Side-chain changes in a minibinder for a LuxR-family protein

The target is a LuxR-family regulatory protein from Actinomycetes, or possibly one domain of it.

Target sequence: MQRSRTLPEKSLPQPENAAGAVERAREALREAAPGNERVETLTARERDVLALLGERLSNAQIARRLDLVEGTVKGHVSAILSRLGAENRVQAAIVAHEAGLIA

Starting binder sequence: SGAIRSAVFRRLAELVAARPPESDEDIMVAFADAVVEVYLKVRSEEDKNFLRRIAALDPDEVREALREYLAANQ

This is the structural model for those sequences.
């Protein structure tokens, strides 16, 4: 049985709760969509790093591959996670495959 | 599904045995390898959604799940 994620706000008692419910529903919708829409917000370098996360490389391996220092790669990974709403590199690696970056 | 979870942690066990992780990053790189390998083999969206959910485990949860797998599969 499939439950609606966007239940009417009229069942909520407070305007702040209704606004919060809309934002939660919007975020859930983004997370449920094929992952490639959020990937378009990344810079070209961030997409390069994301593709290598999907190839399951460590930060040190990514740094060597892209001729970067590891600290720079860690910064890119952090920015990617924030943009994608991913909790960790594993979720980001799945997104890379869903977006077709690794083909 | 239990078969998908078992496949992930079986692969993770192999990776950890070959290269024992020394940090949270090490375990999560190995976990990413195991999860993506299974992800590429599954066909159904339901199995893919299951993998997306277990992909959210943090390093301590991954270690605990691996320990449970190893205890069950001596």
């Amino acid at each position: 049985m499939q439950r609606s994620r966007t239940l009417p706000e009229k069942s909520l008692p407070q305007p702040e709760n209704a606004a919060g419910a809309v934002e939660r529903a919007r975020e859930a919708l983004r997370e449920a969509a094929p992952g490639n829409e959020r990937v378009e917000t990344l810079t070209a370098r961030e997409r390069d790093v994301l593709a290598l996360l999907g190839e399951r490389l460590s930060n040190a391996q990514i740094a060597r591959r892209l001729d970067l220092v590891e600290g720079t790669v860690k910064g890119h990974v952090s920015a990617i996670l924030s943009r994608l709403g991913a909790e960790n590199r594993v979720q980001a690696a799945i997104v890379a495959h869903e977006a077709g970056l690794i083909a | 599904s239990g078969a998908i979870r078992s496949a992930v942690f079986r692969r993770l066990a192999e990776l950890v045995a070959a290269r024992p992780p020394e940090s949270d990053e090490d375990i999560m790189v190995a976990f990413a390898d195991a999860v993506v390998e299974v992800y590429l083999k599954v066909r159904s969206e339901e199995d893919k959604n299951f993998l997306r959910r277990i992909a959210a485990l943090d390093p301590d949860e991954v270690r605990e799940a691996l320990r449970e797998y190893l205890a069950a599969n001596q």

All structures and effects on binding described here are computed predictions, not measurements.

The first variant, p.Ala55Val, ranks far lower than the starting design. In binder helix 3, Ala55 rests against target Val90 and Gln91 while its backbone hydrogen-bonds to target Asn88. With valine, no reliable bound arrangement emerges, which suggests that a branched side chain cannot fit where the backbone approaches so closely. The starting design remains the current lead.

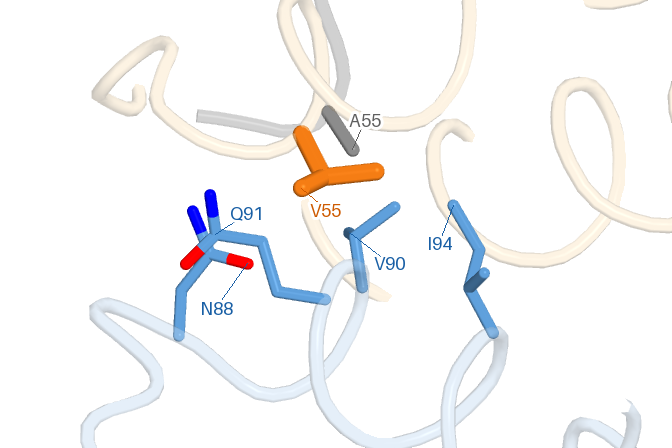
The p.Ala55Val change overlaid on the earlier pose, with the old side chain gray, the new one orange, and target Asn88, Val90, Gln91 and Ile94 blue. Here and below, any dashes link polar atoms that lie close in one sampled model; only those that persist from model to model count as bonds in the text.

Together, p.Ala32Val and p.Leu57Tyr are predicted to impair binding severely. Ala32, in binder helix 2, lies against target Val90, and the loop residue Leu57 bonds through its backbone to target Asn88. The variant cannot be placed with confidence. Crowding at position 32 is plausible, although either change could be responsible.

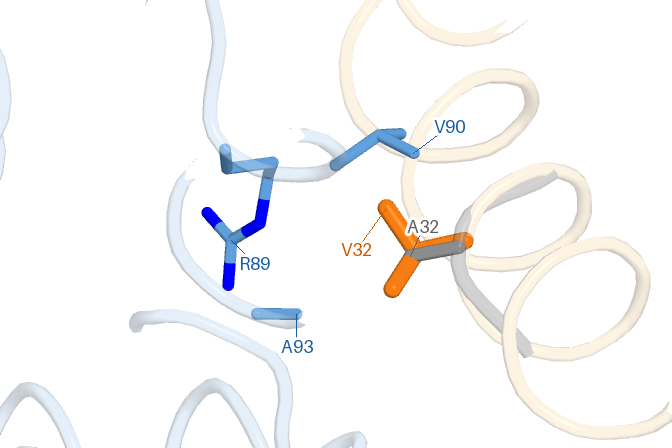
The p.Ala32Val change with target Arg89, Val90 and Ala93.

With p.Glu25Asn, predicted affinity is much lower. Glu25 of binder helix 2 forms a salt bridge with target Arg89 and hydrogen-bonds to both the side chain and backbone of target Asn59. The shorter, neutral asparagine leaves the binding mode uncertain. Glutamate's reach and charge apparently outweigh any repulsion from nearby target Glu70.

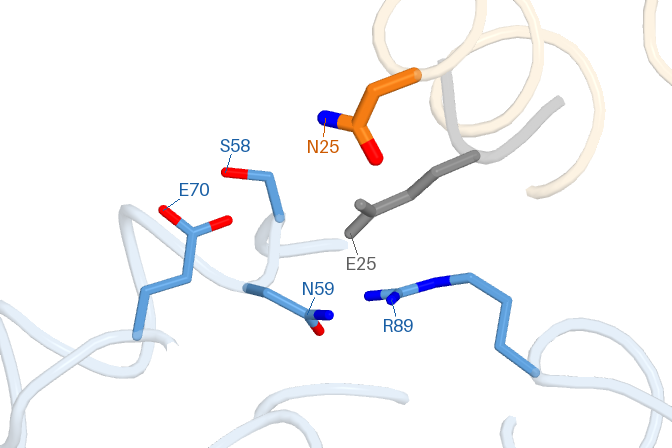
The p.Glu25Asn change with target Ser58, Asn59, Glu70 and Arg89.

The pair p.Tyr39Ser and p.Leu51Gln ranks far lower. Tyr39 in binder helix 2 covers target Ile94 and hydrogen-bonds to target Glu98, while Leu51 in helix 3 only grazes Ile94. No convincing complex results, perhaps because both changes withdraw nonpolar surface from around that isoleucine.

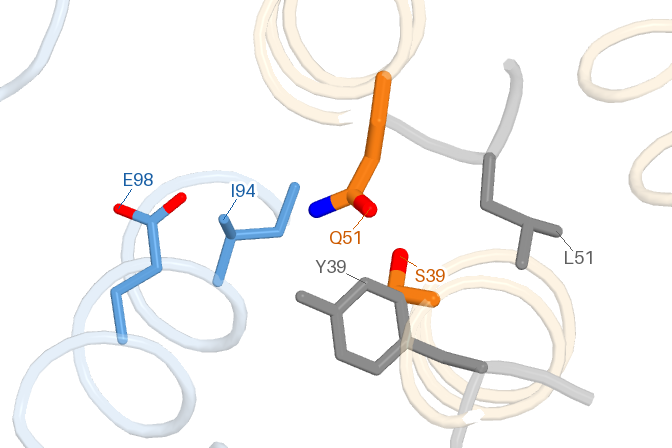
The p.Tyr39Ser and p.Leu51Gln changes with target Ile94 and Glu98.

The change p.Leu57Gln is predicted to improve binding greatly. Leucine and glutamine make the same backbone hydrogen bond to target Asn88, so the contacts do not explain the gain. A polar side chain may simply suit this binder loop. The variant becomes the current lead.

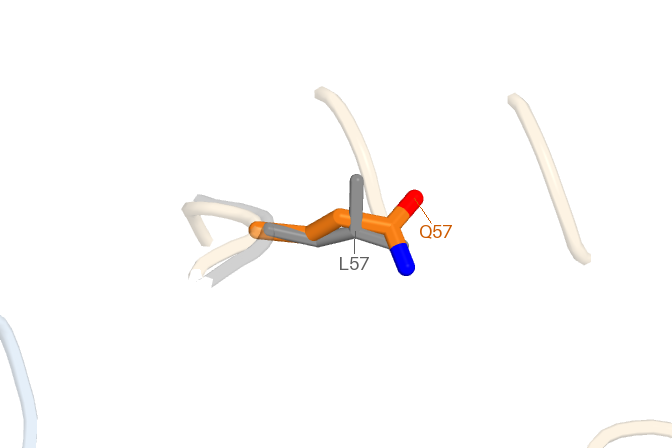
The p.Leu57Gln change, with no target residue near enough to show.

Combining p.Arg52Asn with p.Ala55Ser gives much lower predicted affinity than the current lead. Arg52, in binder helix 3, lies along target Ile94 and forms a salt bridge with target Glu98, while Ala55 meets target Asn88 and Val90. The variant has no dependable placement. Asparagine cannot replace the ion pair, but the serine may also contribute.

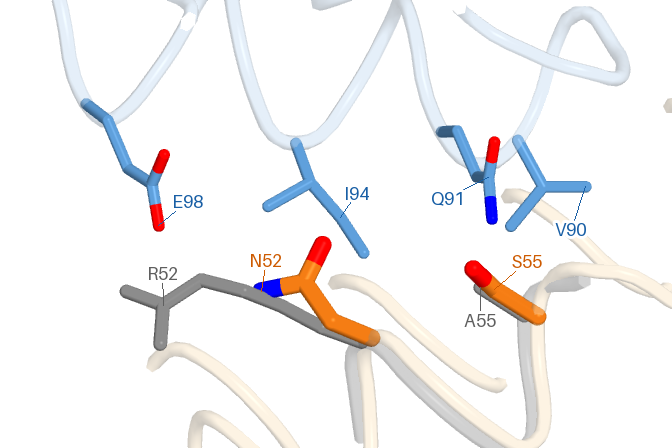
The p.Arg52Asn and p.Ala55Ser changes with target Val90, Gln91, Ile94 and Glu98.

A variant carrying p.Glu22Arg and p.Ala56Gly ranks far lower. Binder loop position 22 makes no lasting target contact in either form, and position 56 skims target Glu87, Asn88 and Gln91 both before and after. The contacts offer no explanation, though glycine might loosen helix 3.

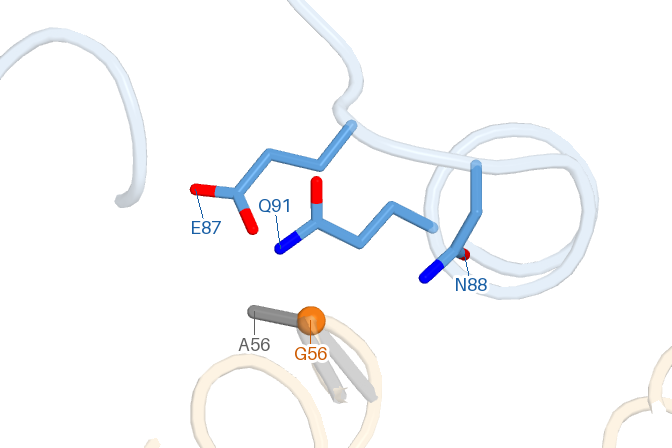
The p.Ala56Gly change with target Glu87, Asn88 and Gln91, the old binder overlaid on the new pose.

On its own, p.Tyr39Gln is predicted to impair binding sharply. The binder's tyrosine lies against target Ile94 and Glu98 and hydrogen-bonds to the latter. Glutamine can also donate a hydrogen bond, yet the complex becomes uncertain, suggesting that the ring's breadth and reach matter.

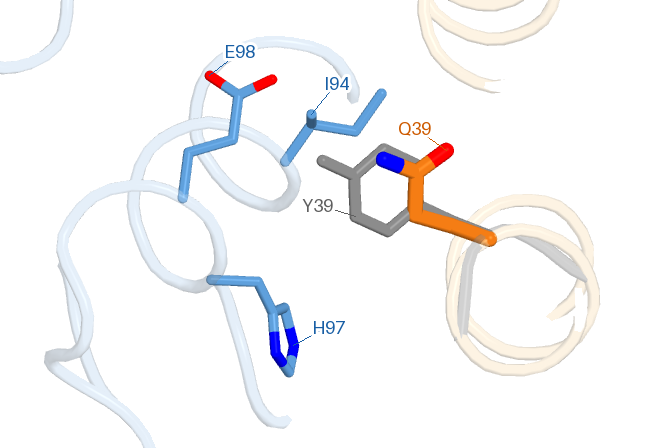
The p.Tyr39Gln change on the earlier pose, with target Ile94, His97 and Glu98.

Predicted affinity is far lower with p.Val35Arg and p.Leu40Phe. From binder helix 2, Val35 contacts target Val90 and Ile94, and Leu40 contacts target His97. The variant finds no clear fit. A long, charged side chain probably suits the nonpolar patch poorly, although the larger phenylalanine could also interfere.

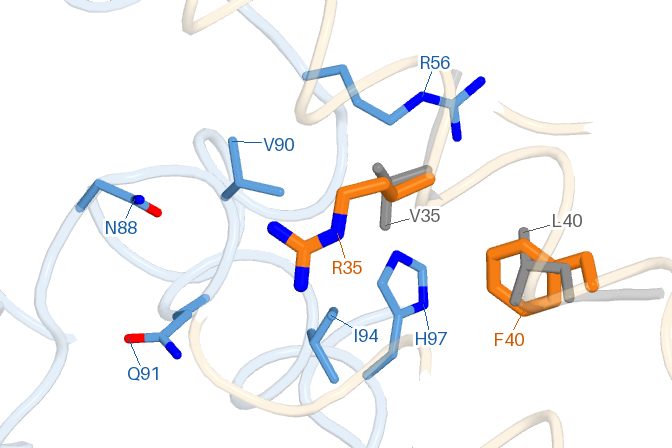
The p.Val35Arg and p.Leu40Phe changes on the earlier pose, with target residues including Val90, Ile94 and His97.

The variant with p.Asp33Thr and p.Asp58Ser ranks higher. In binder helix 2, Asp33 forms a salt bridge with target Arg56, which threonine only brushes. Binder loop position 58 has no steady contact either way, while binder Glu25 gains contact with target Ser58. The salt bridge thus appears dispensable, though neither change can be credited alone. Both enter the current lead.

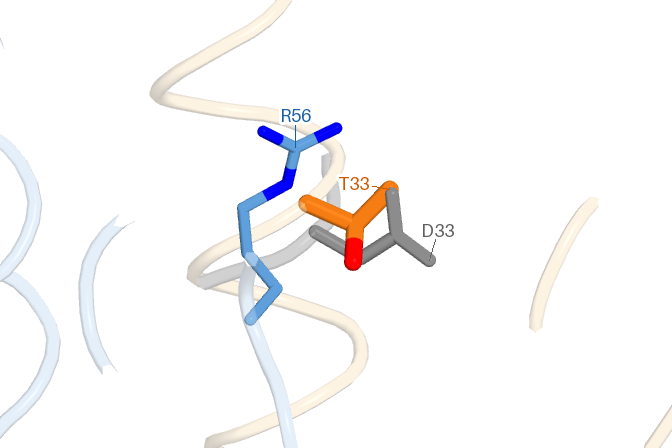
The p.Asp33Thr change with target Arg56.

Adding p.Lys41Arg and p.Leu70Arg is predicted to improve binding. These positions, in binder helices 2 and 4, make no persistent target contact before or after. Any benefit is presumably indirect, perhaps through the binder's fold or overall charge. Both changes are carried forward.

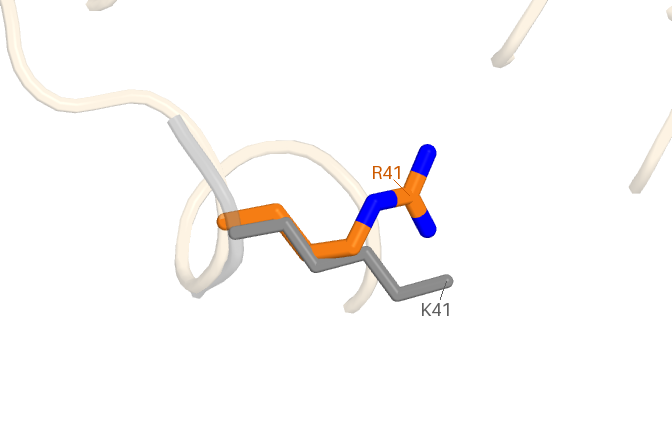
The p.Lys41Arg change, with no target residue close enough to draw.

Together, p.Tyr39Val and p.Ala55Lys rank far lower than the current lead. The binder's position on the target becomes doubtful. Valine cannot reproduce the tyrosine's hydrogen bond to target Glu98, and lysine is probably too large for the alanine's place against target Val90 and Gln91.

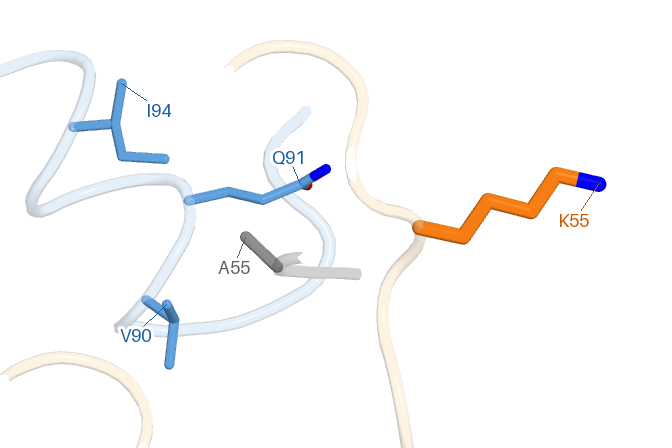
The p.Ala55Lys change on the earlier pose, with target Val90, Gln91 and Ile94.

With p.Val35Ile and p.Ala56Asp, predicted affinity is much lower. Isoleucine keeps the valine's contacts with target Val90 and Ile94, but aspartate puts a negative charge near target Glu87, which alanine only skimmed. Target Gln91 also loses a backbone hydrogen bond with binder Arg52 and its contact with binder Ala55. Repulsion may shift helix 3, though added bulk at position 35 could too.

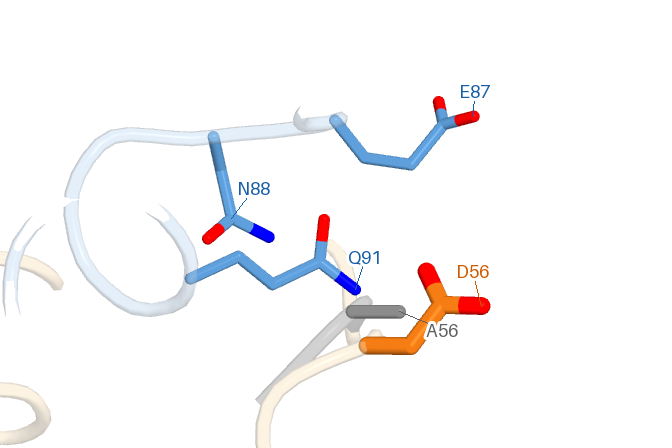
The p.Ala56Asp change with target Glu87, Asn88 and Gln91.

The single change p.Ala32Ile is predicted to impair binding severely. The binder alanine's methyl group sits against target Val90, and isoleucine yields no trustworthy complex. This isolated change supports the inference that helix 2 lies too close to the target here to accept bulk.

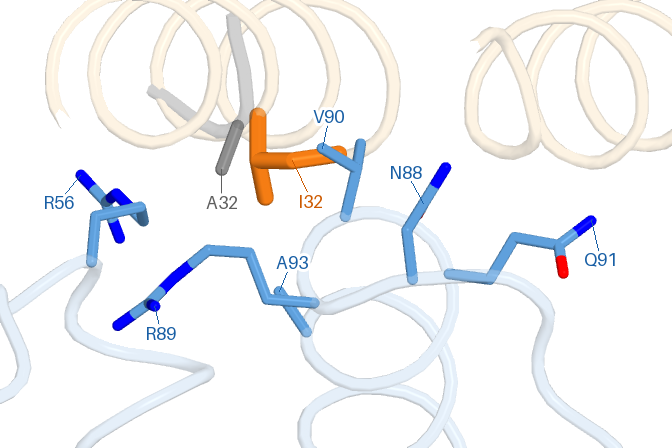
The p.Ala32Ile change on the earlier pose, with target residues including Arg89, Val90 and Ala93.

The combination of p.Met28Leu and p.Ala55Ser ranks far lower. In binder helix 2, Met28 contacts target Asn88 and Arg89, whereas leucine contacts Arg89 and Val90. Serine retains the alanine's contacts, and binder Ala56 gains a backbone hydrogen bond to target Asn88. These modest shifts do not readily explain the loss; altered packing or a partly buried hydroxyl may contribute.

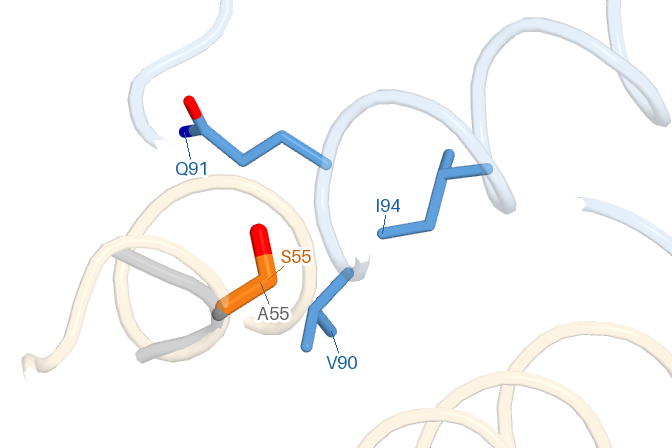
The p.Ala55Ser change with target Val90, Gln91 and Ile94.

Much lower predicted affinity follows p.Val29Ser and p.Ala32Tyr. Val29 of binder helix 2 leans on target Ser58 and Arg89, one turn from where Ala32 meets target Val90. No well-defined complex is obtained. Tyrosine probably overfills the alanine's space, and serine may give up useful packing.

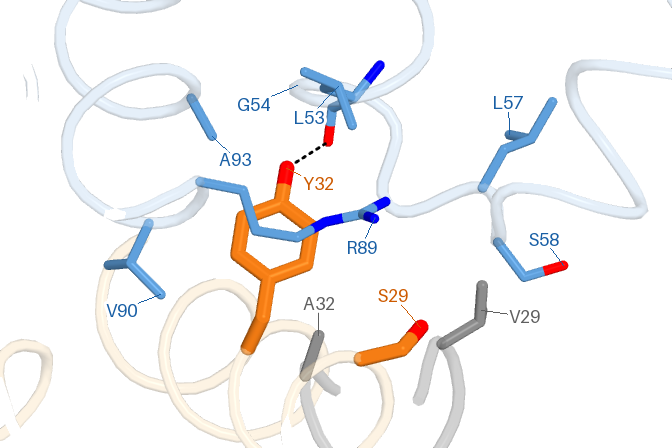
The p.Val29Ser and p.Ala32Tyr changes with target residues including Ser58, Arg89, Val90 and Ala93.

The reversion p.Gln57Leu, made with p.Ala71Arg, leaves predicted affinity about the same. Binder position 57 keeps its backbone bond to target Asn88, and position 71 in helix 4 has no steady contact in either form. Glutamine may matter less in this background, or the arginine may offset its loss. The current lead is retained, with Gln57.

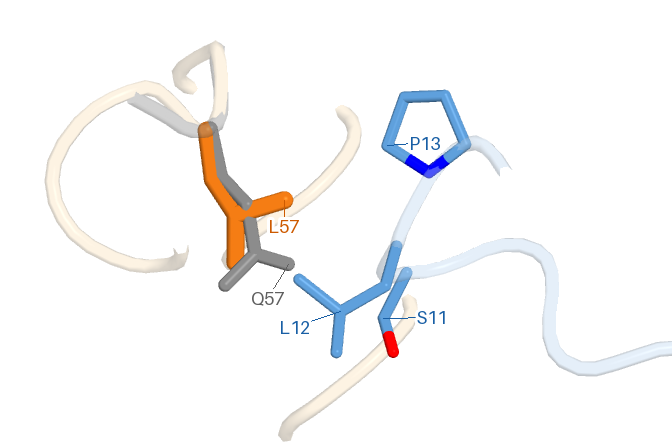
The p.Gln57Leu change with target Ser11, Leu12 and Pro13, the old binder overlaid on the new pose.

The changes p.Glu37His and p.Leu51Gln are predicted to impair binding greatly. Glu37 in binder helix 2 only grazes target Arg56, as Leu51 does target Ile94, so the contacts hardly explain why the binding mode becomes unclear. Both variants containing Gln51 fare badly, hinting at a structural role for leucine, but neither isolates it.

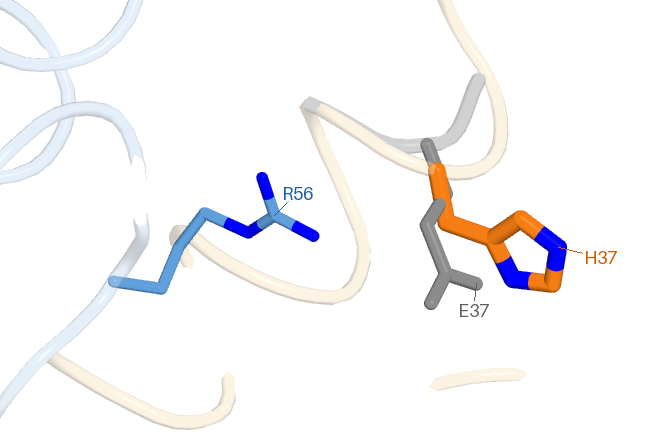
The p.Glu37His change on the earlier pose, with target Arg56.

A variant with p.Tyr39Leu and p.Ala55Ile ranks far lower. It cannot be positioned reliably on the target. Leucine is nonpolar but lacks the hydroxyl that reaches target Glu98, and isoleucine likely crowds target Val90 and Gln91 where alanine fits.

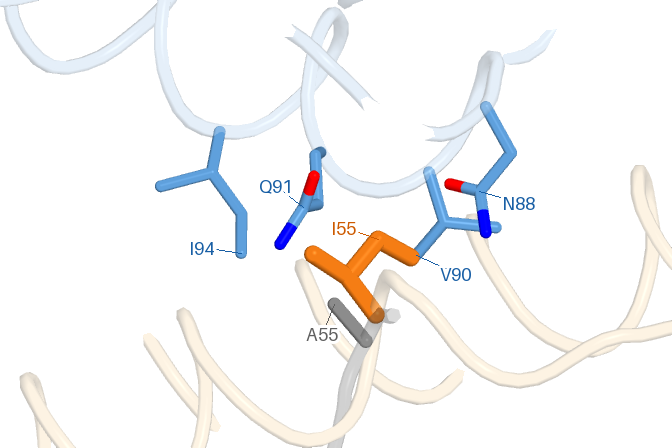
The p.Ala55Ile change on the earlier pose, with target Asn88, Val90, Gln91 and Ile94.

The best design overall carries p.Asp33Thr, p.Lys41Arg, p.Leu57Gln, p.Asp58Ser and p.Leu70Arg. It ranks far higher than the starting design, and its interface is predicted with confidence.

Final binder sequence: SGAIRSAVFRRLAELVAARPPESDEDIMVAFATAVVEVYLRVRSEEDKNFLRRIAAQSPDEVREALREYRAANQ

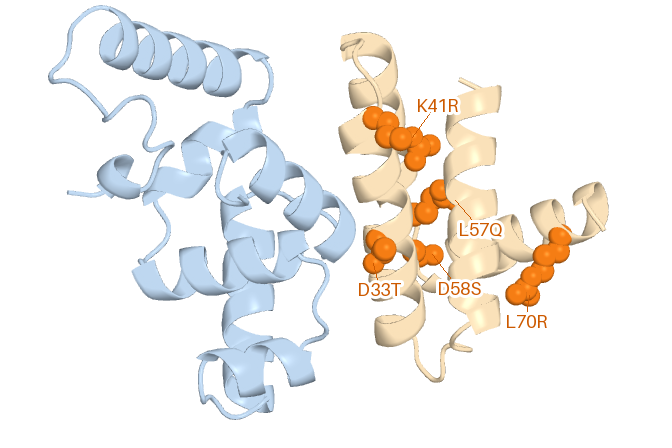
The final complex, with the target pale blue, the binder pale orange and side chains that differ from the start as orange spheres.

For this target, the predictions favor a nonpolar helical face, with binder Phe31, Ala32 and Val35 around target Val90, and binder Val36 and Leu40 against target His97. Binder Met28 and Val29 extend this face to target Arg89. Polar contacts flank it: glutamate at binder position 25 engages target Asn59 and Arg89, while tyrosine at 39 and arginine at 52 cover target Ile94 and pair with Glu98. The binder backbone at 55 and 57 hydrogen-bonds to target Asn88.

Single changes give the firmest support for keeping Glu25, Tyr39 and the small alanines at 32 and 55. Paired changes argue more tentatively against charge at 35, glycine or an acid at 56, and replacing Leu51 or Arg52. The predicted gains come from leaving this core intact and varying its surroundings, with neutral polar residues at binder positions 33, 57 and 58 and arginines at 41 and 70.